# Fitting a minibinder to an HNH nuclease domain-containing protein

How does a small helical protein grip a surface where charged, polar and oily groups lie side by side? Covering an oily group is favorable, but a polar group stripped of water needs a new partner. This site on an HNH nuclease domain-containing protein from Trichomonas vaginalis, built mostly of strands and loops, poses that problem to an 82-residue minibinder.

Target sequence: MQHRYFGEYQIEEGIFEEEEKHEEEEEEEEKHEEKEVWATLVADDGYEISQPYPYKIRNRETGKVLTPVLNNLGHLSLTLRNYGTISMGRLVGMQWVPNPGKKTKVRHIDGDKLNNRKENLEWF

Starting binder: QSAAEQERMMARLERLLGVFEEVDRALFNPGDDEEEAAELLRRFAAQPGGAATLEFLRRNRERVLRLYFAYKDGKFTFSMLQ

Structure prediction before any mutation:
């Protein structure tokens, strides 16, 4: 398998408590999922983006959540129907990182191209 | 429009669609990977018909993007170029 990014999404969901599993700890997990907030994606208004991190991208009409692909340059990337191909870093940067200087590049402050938290991105 | 020219165009386009995400990003949204993107594009352009294929994408991006999604869905037909 050339793309390994979806495993991170799997791990974050599967919290299973040992002794409380009969006491419906699932209700806490359900409340966690219900705390997701969705907004129109700036890059392509046919999609929505969720908070908190990890940010999910879904098709507005179908509700299908997209799976980012690791490209040959080491970035997580999506191809959107109107925008075309965009890295997660650029997608998040356009969404929530101020760019008053109209810079054209986005970089990862900690050097980890998989860490696309808005706080880890800057225009340069 | 000869049958041979149409077949060559179809082969070039199919090759492009197979690597569309990489080429589209490199051409239009290189970001902080400008040097790597330029190298990728140079290698693609060096293949037979590659430079012409990149120029086609540059001039027809919206159409090629639609073809890309049809290709992924298994619904691609070359009549979509008309």
């Amino acid at each position: 398998m050339q793309h390994r990014y979806f495993g991170e999404y799997q791990i974050e969901e599967g919290i299973f408590e040992e002794e409380e599993k009969h006491e419906e700890e699932e209700e806490e997990e359900e409340k966690h999922e219900e705390k997701e907030v969705w907004a129109t994606l700036v890059a392509d208004d046919g999609y929505e983006i969720s908070q908190p991190y990890p940010y999910k991208i879904r098709n507005r009409e179908t509700g299908k959540v997209l799976t980012p692909v690791l490209n040959n340059l080491g970035h997580l990337s999506l191809t959107l129907r109107n925008y075309g191909t965009i890295s997660m870093g650029r997608l998040v940067g356009m969404q929530w990182v101020p760019n008053p200087g109209k810079k054209t590049k986005v970089r990862h402050i900690d050097g980890d191209k998989l860490n696309n938290r808005k706080e880890n991105l800057e225009w340069f | 429009q000869s049958a041979a020219e149409q077949e060559r165009m179809m082969a070039r386009l199919e090759r492009l669609l197979g690597v569309f995400e990489e080429v589209d990003r490199a051409l239009f949204n290189p970001g902080d990977d400008e040097e790597e993107a330029a190298e990728l594009l140079r290698r693609f352009a060096a293949q037979p018909g590659g430079a012409a294929t990149l120029e086609f994408l540059r001039r027809n991006r919206e159409r090629v993007l639609r073809l890309y999604f049809a290709y992924k869905d298994g619904k691609f037909t070359f009549s979509m170029l008309q």

Every structure and outcome here comes from computational prediction rather than measurement. Each round makes substitutions in the incumbent, the best binder so far.

## Helix 3 and the loop after helix 1

Problem 1. What does L65R, in helix 3, do?

Solution. The predicted effect is negative. Leucine rests against target R81, N82 and G84, whereas the variant has no reliable placement. Repulsion from R81 may contribute.

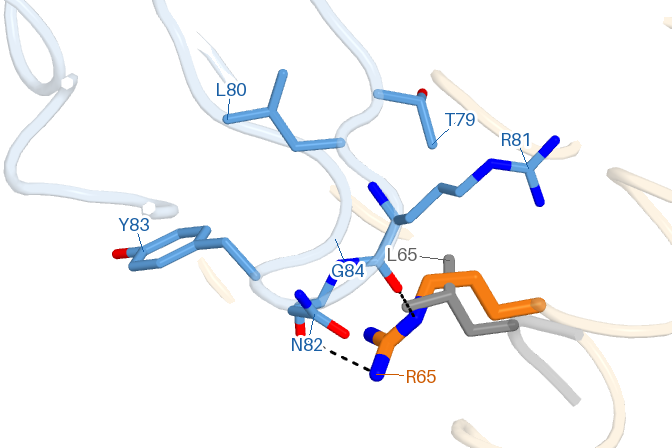
L65R beside target T79 through G84, with the old side chain gray, the new one orange and the target blue. The close-ups each come from a single predicted structure, whose polar contacts are dashed; the discussion ignores those that don't recur across predictions.

Problem 2. How does F69H, one turn along, fare?

Solution. It comes out behind in the prediction. Phenylalanine covers target T79, L80 and R81. Histidine leaves the binding mode uncertain, perhaps because its smaller, polar ring covers them poorly.

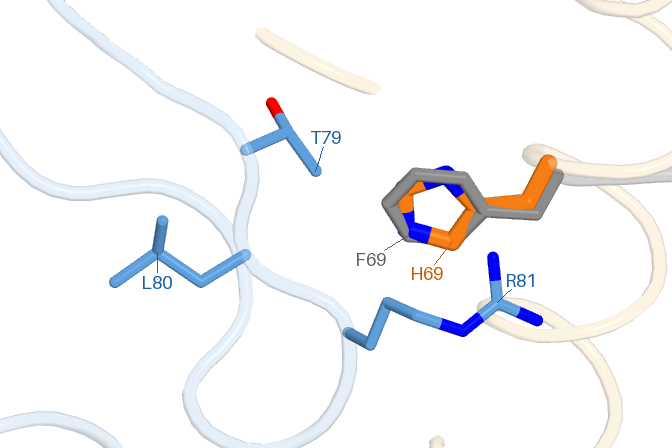
F69H near target T79, L80 and R81.

Problem 3. What about an aromatic ring, through L65F?

Solution. The predicted effect is negative. Leucine's fit against target R81, N82 and G84 gives way to an unsettled complex, suggesting that shape matters beyond oiliness.

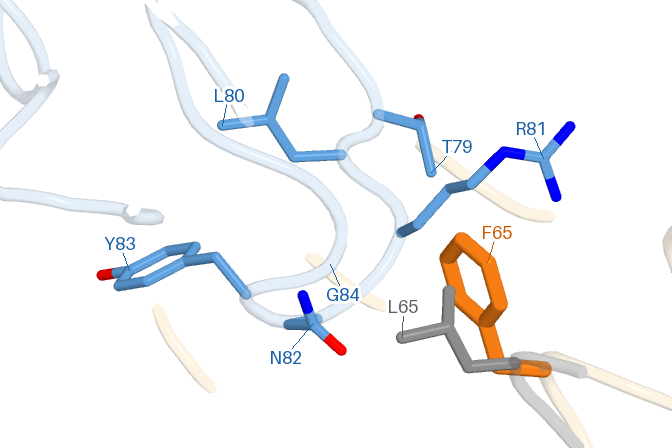
L65F overlaid on the earlier pose, with target T79 through G84.

Problem 4. What follows from D32K, a charge reversal in the loop?

Solution. The variant falls behind in the prediction. Aspartate touches target F124, while lysine yields no dependable pose. Nearby target K105, R107 and K113 may repel it.

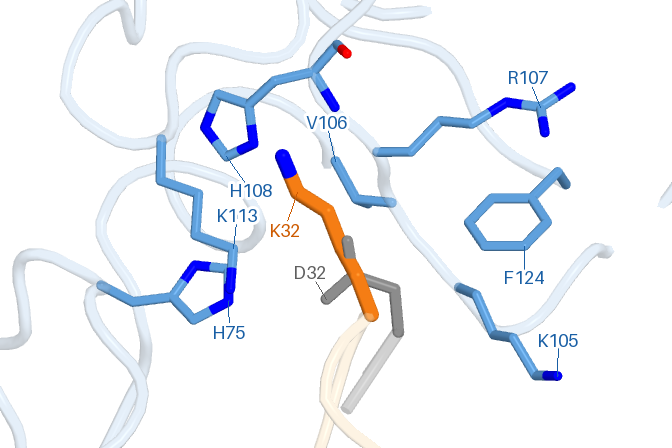
D32K overlaid on the earlier pose, near target K105, R107 and F124.

Problem 5. Does F69Y help or hurt?

Solution. Its predicted effect is negative. Tyrosine only adds a hydroxyl to the ring lying on target T79, L80 and R81, yet the docking becomes uncertain. That group may lack room or a partner.

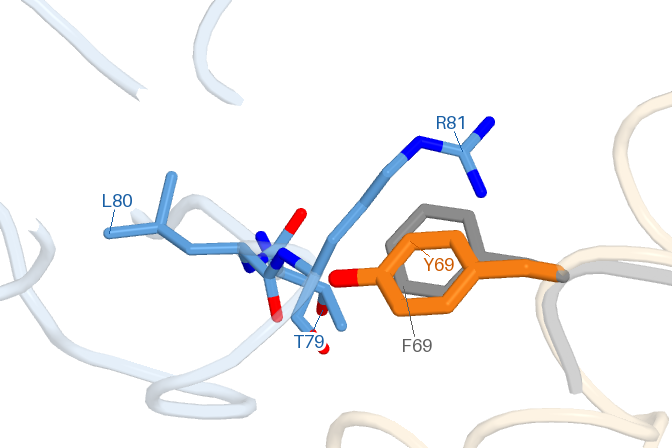
F69Y overlaid on the earlier pose, with target T79, L80 and R81.

Problem 6. And an acid there, F69E?

Solution. It too comes out behind, without a credible predicted pose. Glutamate could in principle pair with target R81, but apparently cannot replace the ring's packing.

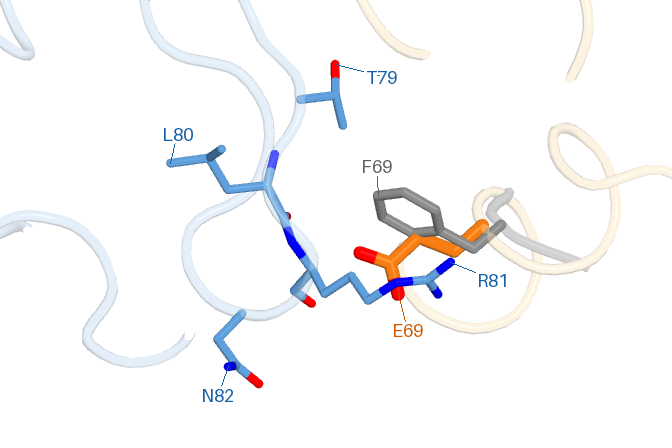
F69E overlaid on the earlier pose, with target T79 through N82.

Problem 7. What happens with a neutral amide in the loop, D32Q?

Solution. The prediction is essentially unchanged, so the incumbent stays. Glutamine keeps target F124 and reaches H75 and R107. Binder E21 leaves target T79 and binder E36 leaves target L73, possibly offsetting those gains.

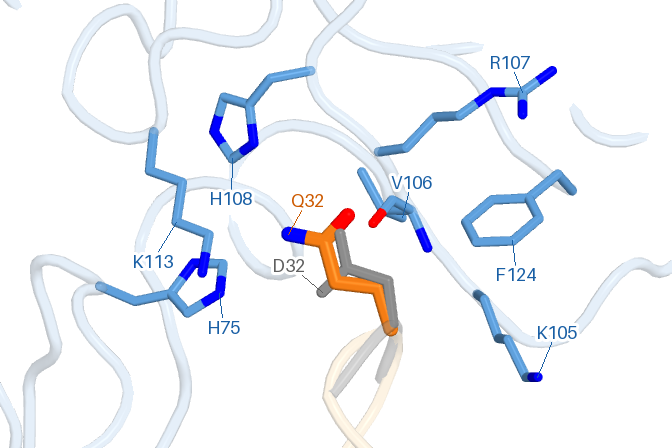
D32Q near target H75, R107 and F124.

Problem 8. How does R61H, in helix 3, compare?

Solution. The predicted effect is negative. Arginine hydrogen-bonds to the backbone of target Y83. Histidine is probably too short to do so, and the binder finds no clear position.

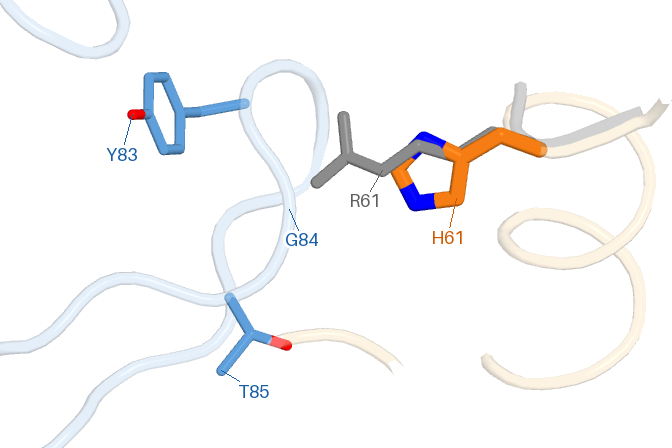
R61H overlaid on the earlier pose, with target Y83, G84 and T85.

## The edges of the interface

Problem 9. What do E22M in helix 1 and A37S in helix 2 do together?

Solution. The pair comes out ahead in the prediction and enters the incumbent. Methionine gives up glutamate's contact with target N72, while serine grazes target L73, where alanine had no steady partner. Binder N29 gains target R90, and binder E21 loses target T79. Neither substitution can be credited alone.

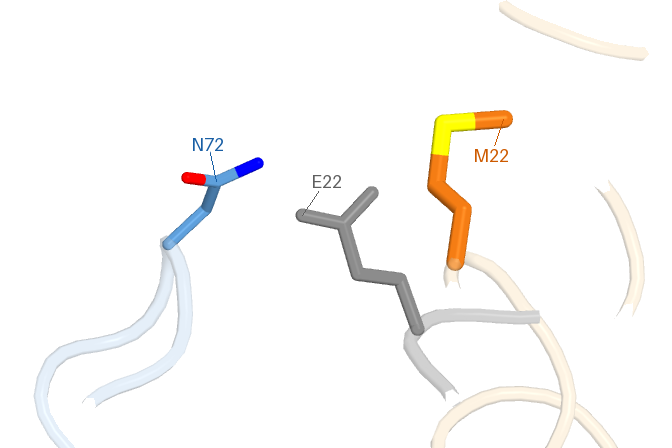
E22M beside target N72.

Problem 10. Where does R66L, in helix 3, leave the design?

Solution. It lands behind in the prediction. Neither side chain steadily touches the target, but binder N29 loses target R90, so the cause may be indirect.

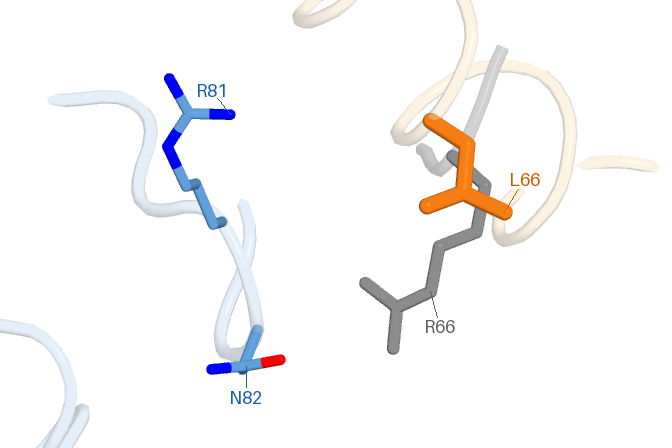
R66L near target R81 and N82.

## The loop and helix 1

Problem 11. What comes of adding a methyl group to the loop with G31A?

Solution. The predicted effect is positive, and alanine is kept. Glycine brushes target R90 and K105, and alanine also brushes T104. Binder R25 loses target H75, and binder N29 loses target R90. These contacts hardly explain the gain; alanine may stiffen the loop.

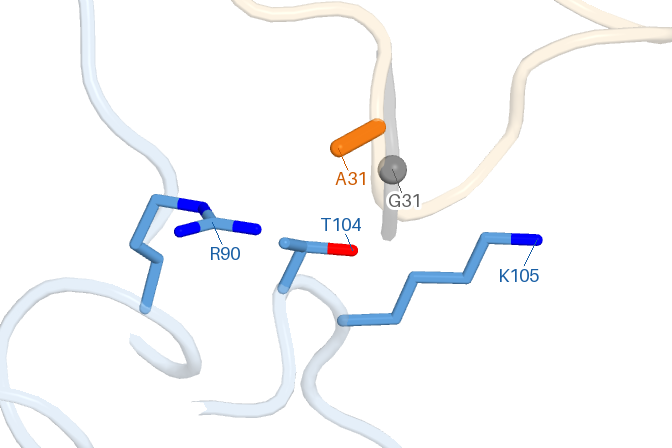
G31A near target R90, T104 and K105.

Problem 12. How does R25L, in helix 1, fare?

Solution. It comes out ahead in the prediction and is carried forward. Arginine lies against target T85 and S87, leucine against T85 and I86. Binder D33 also gains packing with target H75 and a salt bridge to target K113. A compact, uncharged side chain plausibly suits this strand better.

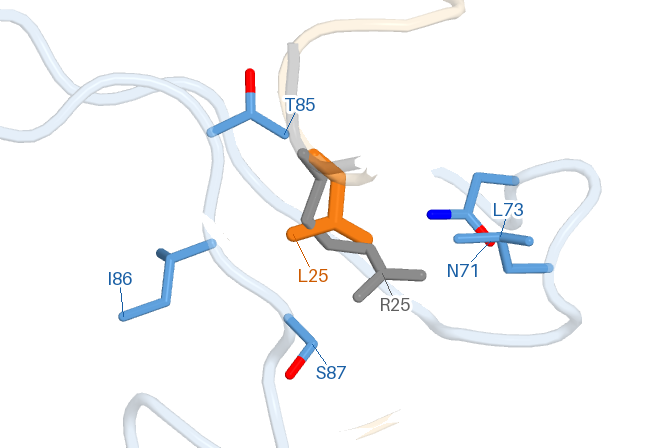
R25L near target T85, I86 and S87, with the old binder overlaid on the new pose.

Problem 13. What does a large ring in the loop, D32W, do?

Solution. The predicted effect is negative. In this incumbent, aspartate forms a salt bridge with target R90 and both touches target V106 and hydrogen-bonds to its backbone. Tryptophan instead lies on target L73 and H75. The binder shifts and its D33 loses target H75 and K113, so the ring seems to disrupt a polar network.

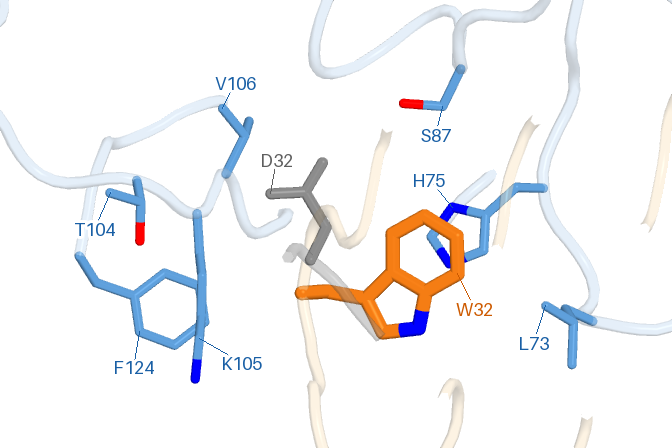
D32W near target L73, H75 and V106.

Problem 14. Does L17Y, in helix 1, help or hurt?

Solution. It comes out behind in the prediction. Neither residue holds a target contact. Binder E21 and M22 gain target T79 and N71 respectively, while binder D32 and Y68 lose packing against target V106 and T79. That trade may be unfavorable.

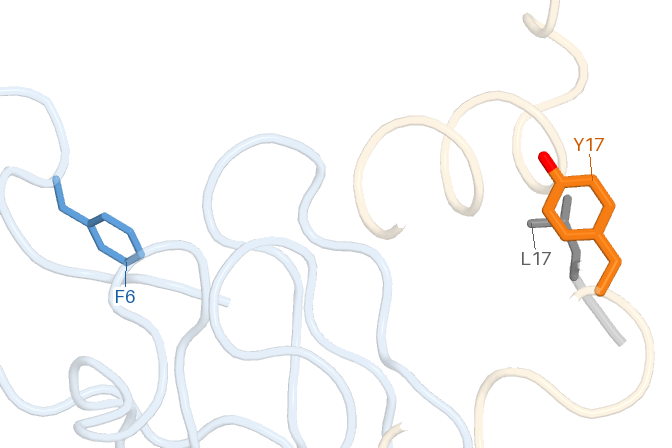
L17Y near target F6.

Problem 15. What about L13F, one turn earlier?

Solution. The predicted effect is negative. Neither leucine nor phenylalanine engages the target, so the contacts offer no explanation.

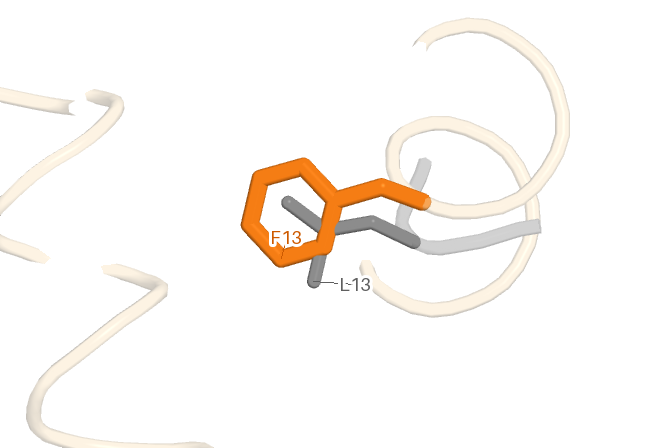
L13F, with no target residue close enough to draw.

Problem 16. How do E14W and E21I, both in helix 1, perform together?

Solution. They come out far behind in the prediction. Position 14 has no steady contact either way, and isoleucine loses glutamate's contact with target F6. The binder moves: its E36 gains target L73, but its D24 loses both hydrogen bonding and packing with target T85. That loss may be decisive, though neither substitution can be blamed alone.

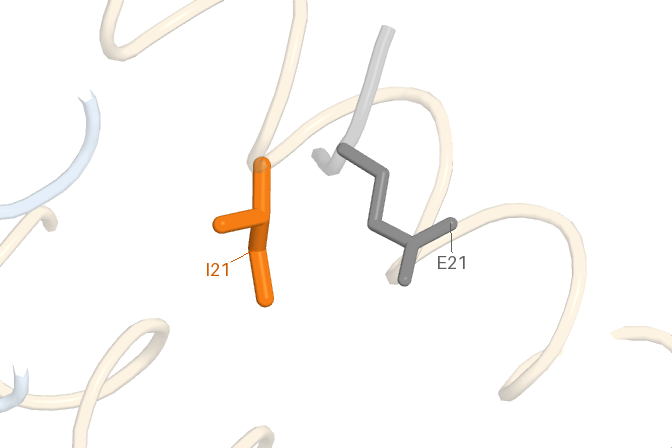
E21I, with the old binder overlaid on the new pose and no target residue close enough to draw.

## Helix 3 and the loop's polar side chains

Problem 17. What results from an acid in helix 3, L65E?

Solution. The predicted effect is positive, giving a new incumbent. Leucine sits against target N82 and G84, whereas glutamate only skims G84. The pose shifts, bringing binder F20, E21 and M22 onto target T79, V69 and N71 respectively. Binder D24 loses its hydrogen bond to the target T85 backbone, N29 its bond to target Y83, and D33 its bridge to target K113. Unlike arginine or phenylalanine, tried in the starting binder, an acid may suit the vicinity of target R81, although it forms no salt bridge.

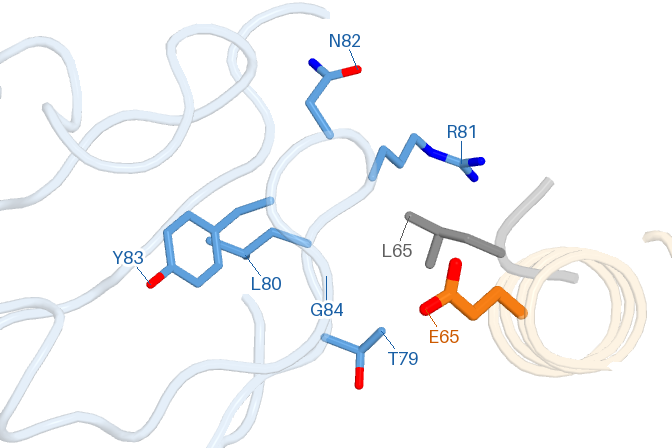
L65E beside target T79 through G84.

Problem 18. How does N29T, in the loop, compare?

Solution. Its predicted effect is strongly negative. Asparagine hydrogen-bonds to the backbone of target T85, and with threonine the binder cannot be placed reliably. The shorter, branched side chain probably cannot reproduce that bond.

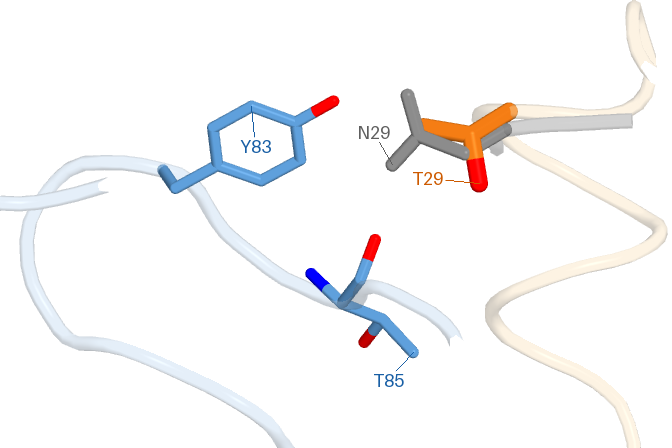
N29T overlaid on the earlier pose, with target Y83 and T85.

Problem 19. What does D32N, similar in shape but uncharged, do?

Solution. It falls far behind in the prediction. Aspartate holds target R90 and V106, while asparagine leaves no trustworthy pose. Charge appears important once the R90 salt bridge exists, which would explain why glutamine is tolerated in round 7, before it forms.

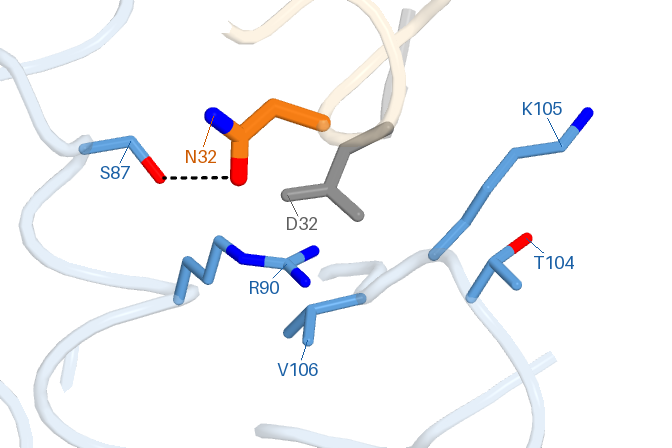
D32N overlaid on the earlier pose, near target R90, K105 and V106.

## The whole interface

The best design carries E22M, R25L, G31A, A37S and L65E. It comes out far ahead of the start, with a confidently predicted interface.

Final binder: QSAAEQERMMARLERLLGVFEMVDLALFNPADDEEESAELLRRFAAQPGGAATLEFLRRNRERVERLYFAYKDGKFTFSMLQ

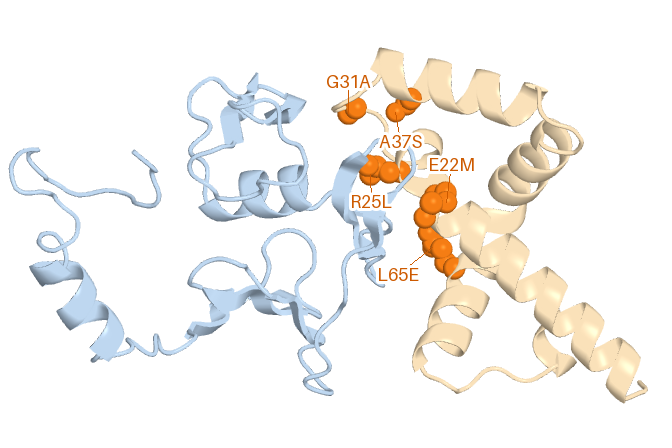
The final complex, with the target pale blue, the binder pale orange and the substituted side chains as orange spheres.

The predictions favor nonpolar packing framed by precise polar contacts. Binder position 25 suits leucine, which ends up against target L73, H75 and T85 through S87. Position 69 prefers phenylalanine over target T79, L80 and R81. Binder D24 and N29 supply hydrogen bonds to target T85.

Acids meet the target's positive groups: binder D32, E34, E36 and D73 pair with target R90, K105, K113 and R81 respectively. Alanine at binder position 31 and glutamate at 65 are also favored, despite little direct contact.

On the binder, the predictions discourage polar replacements for F69, arginine or phenylalanine at 65, histidine at 61, threonine at 29, and lysine, tryptophan or asparagine at 32. Even positions without steady target contacts, such as 13, 17 and 66, are not free to change.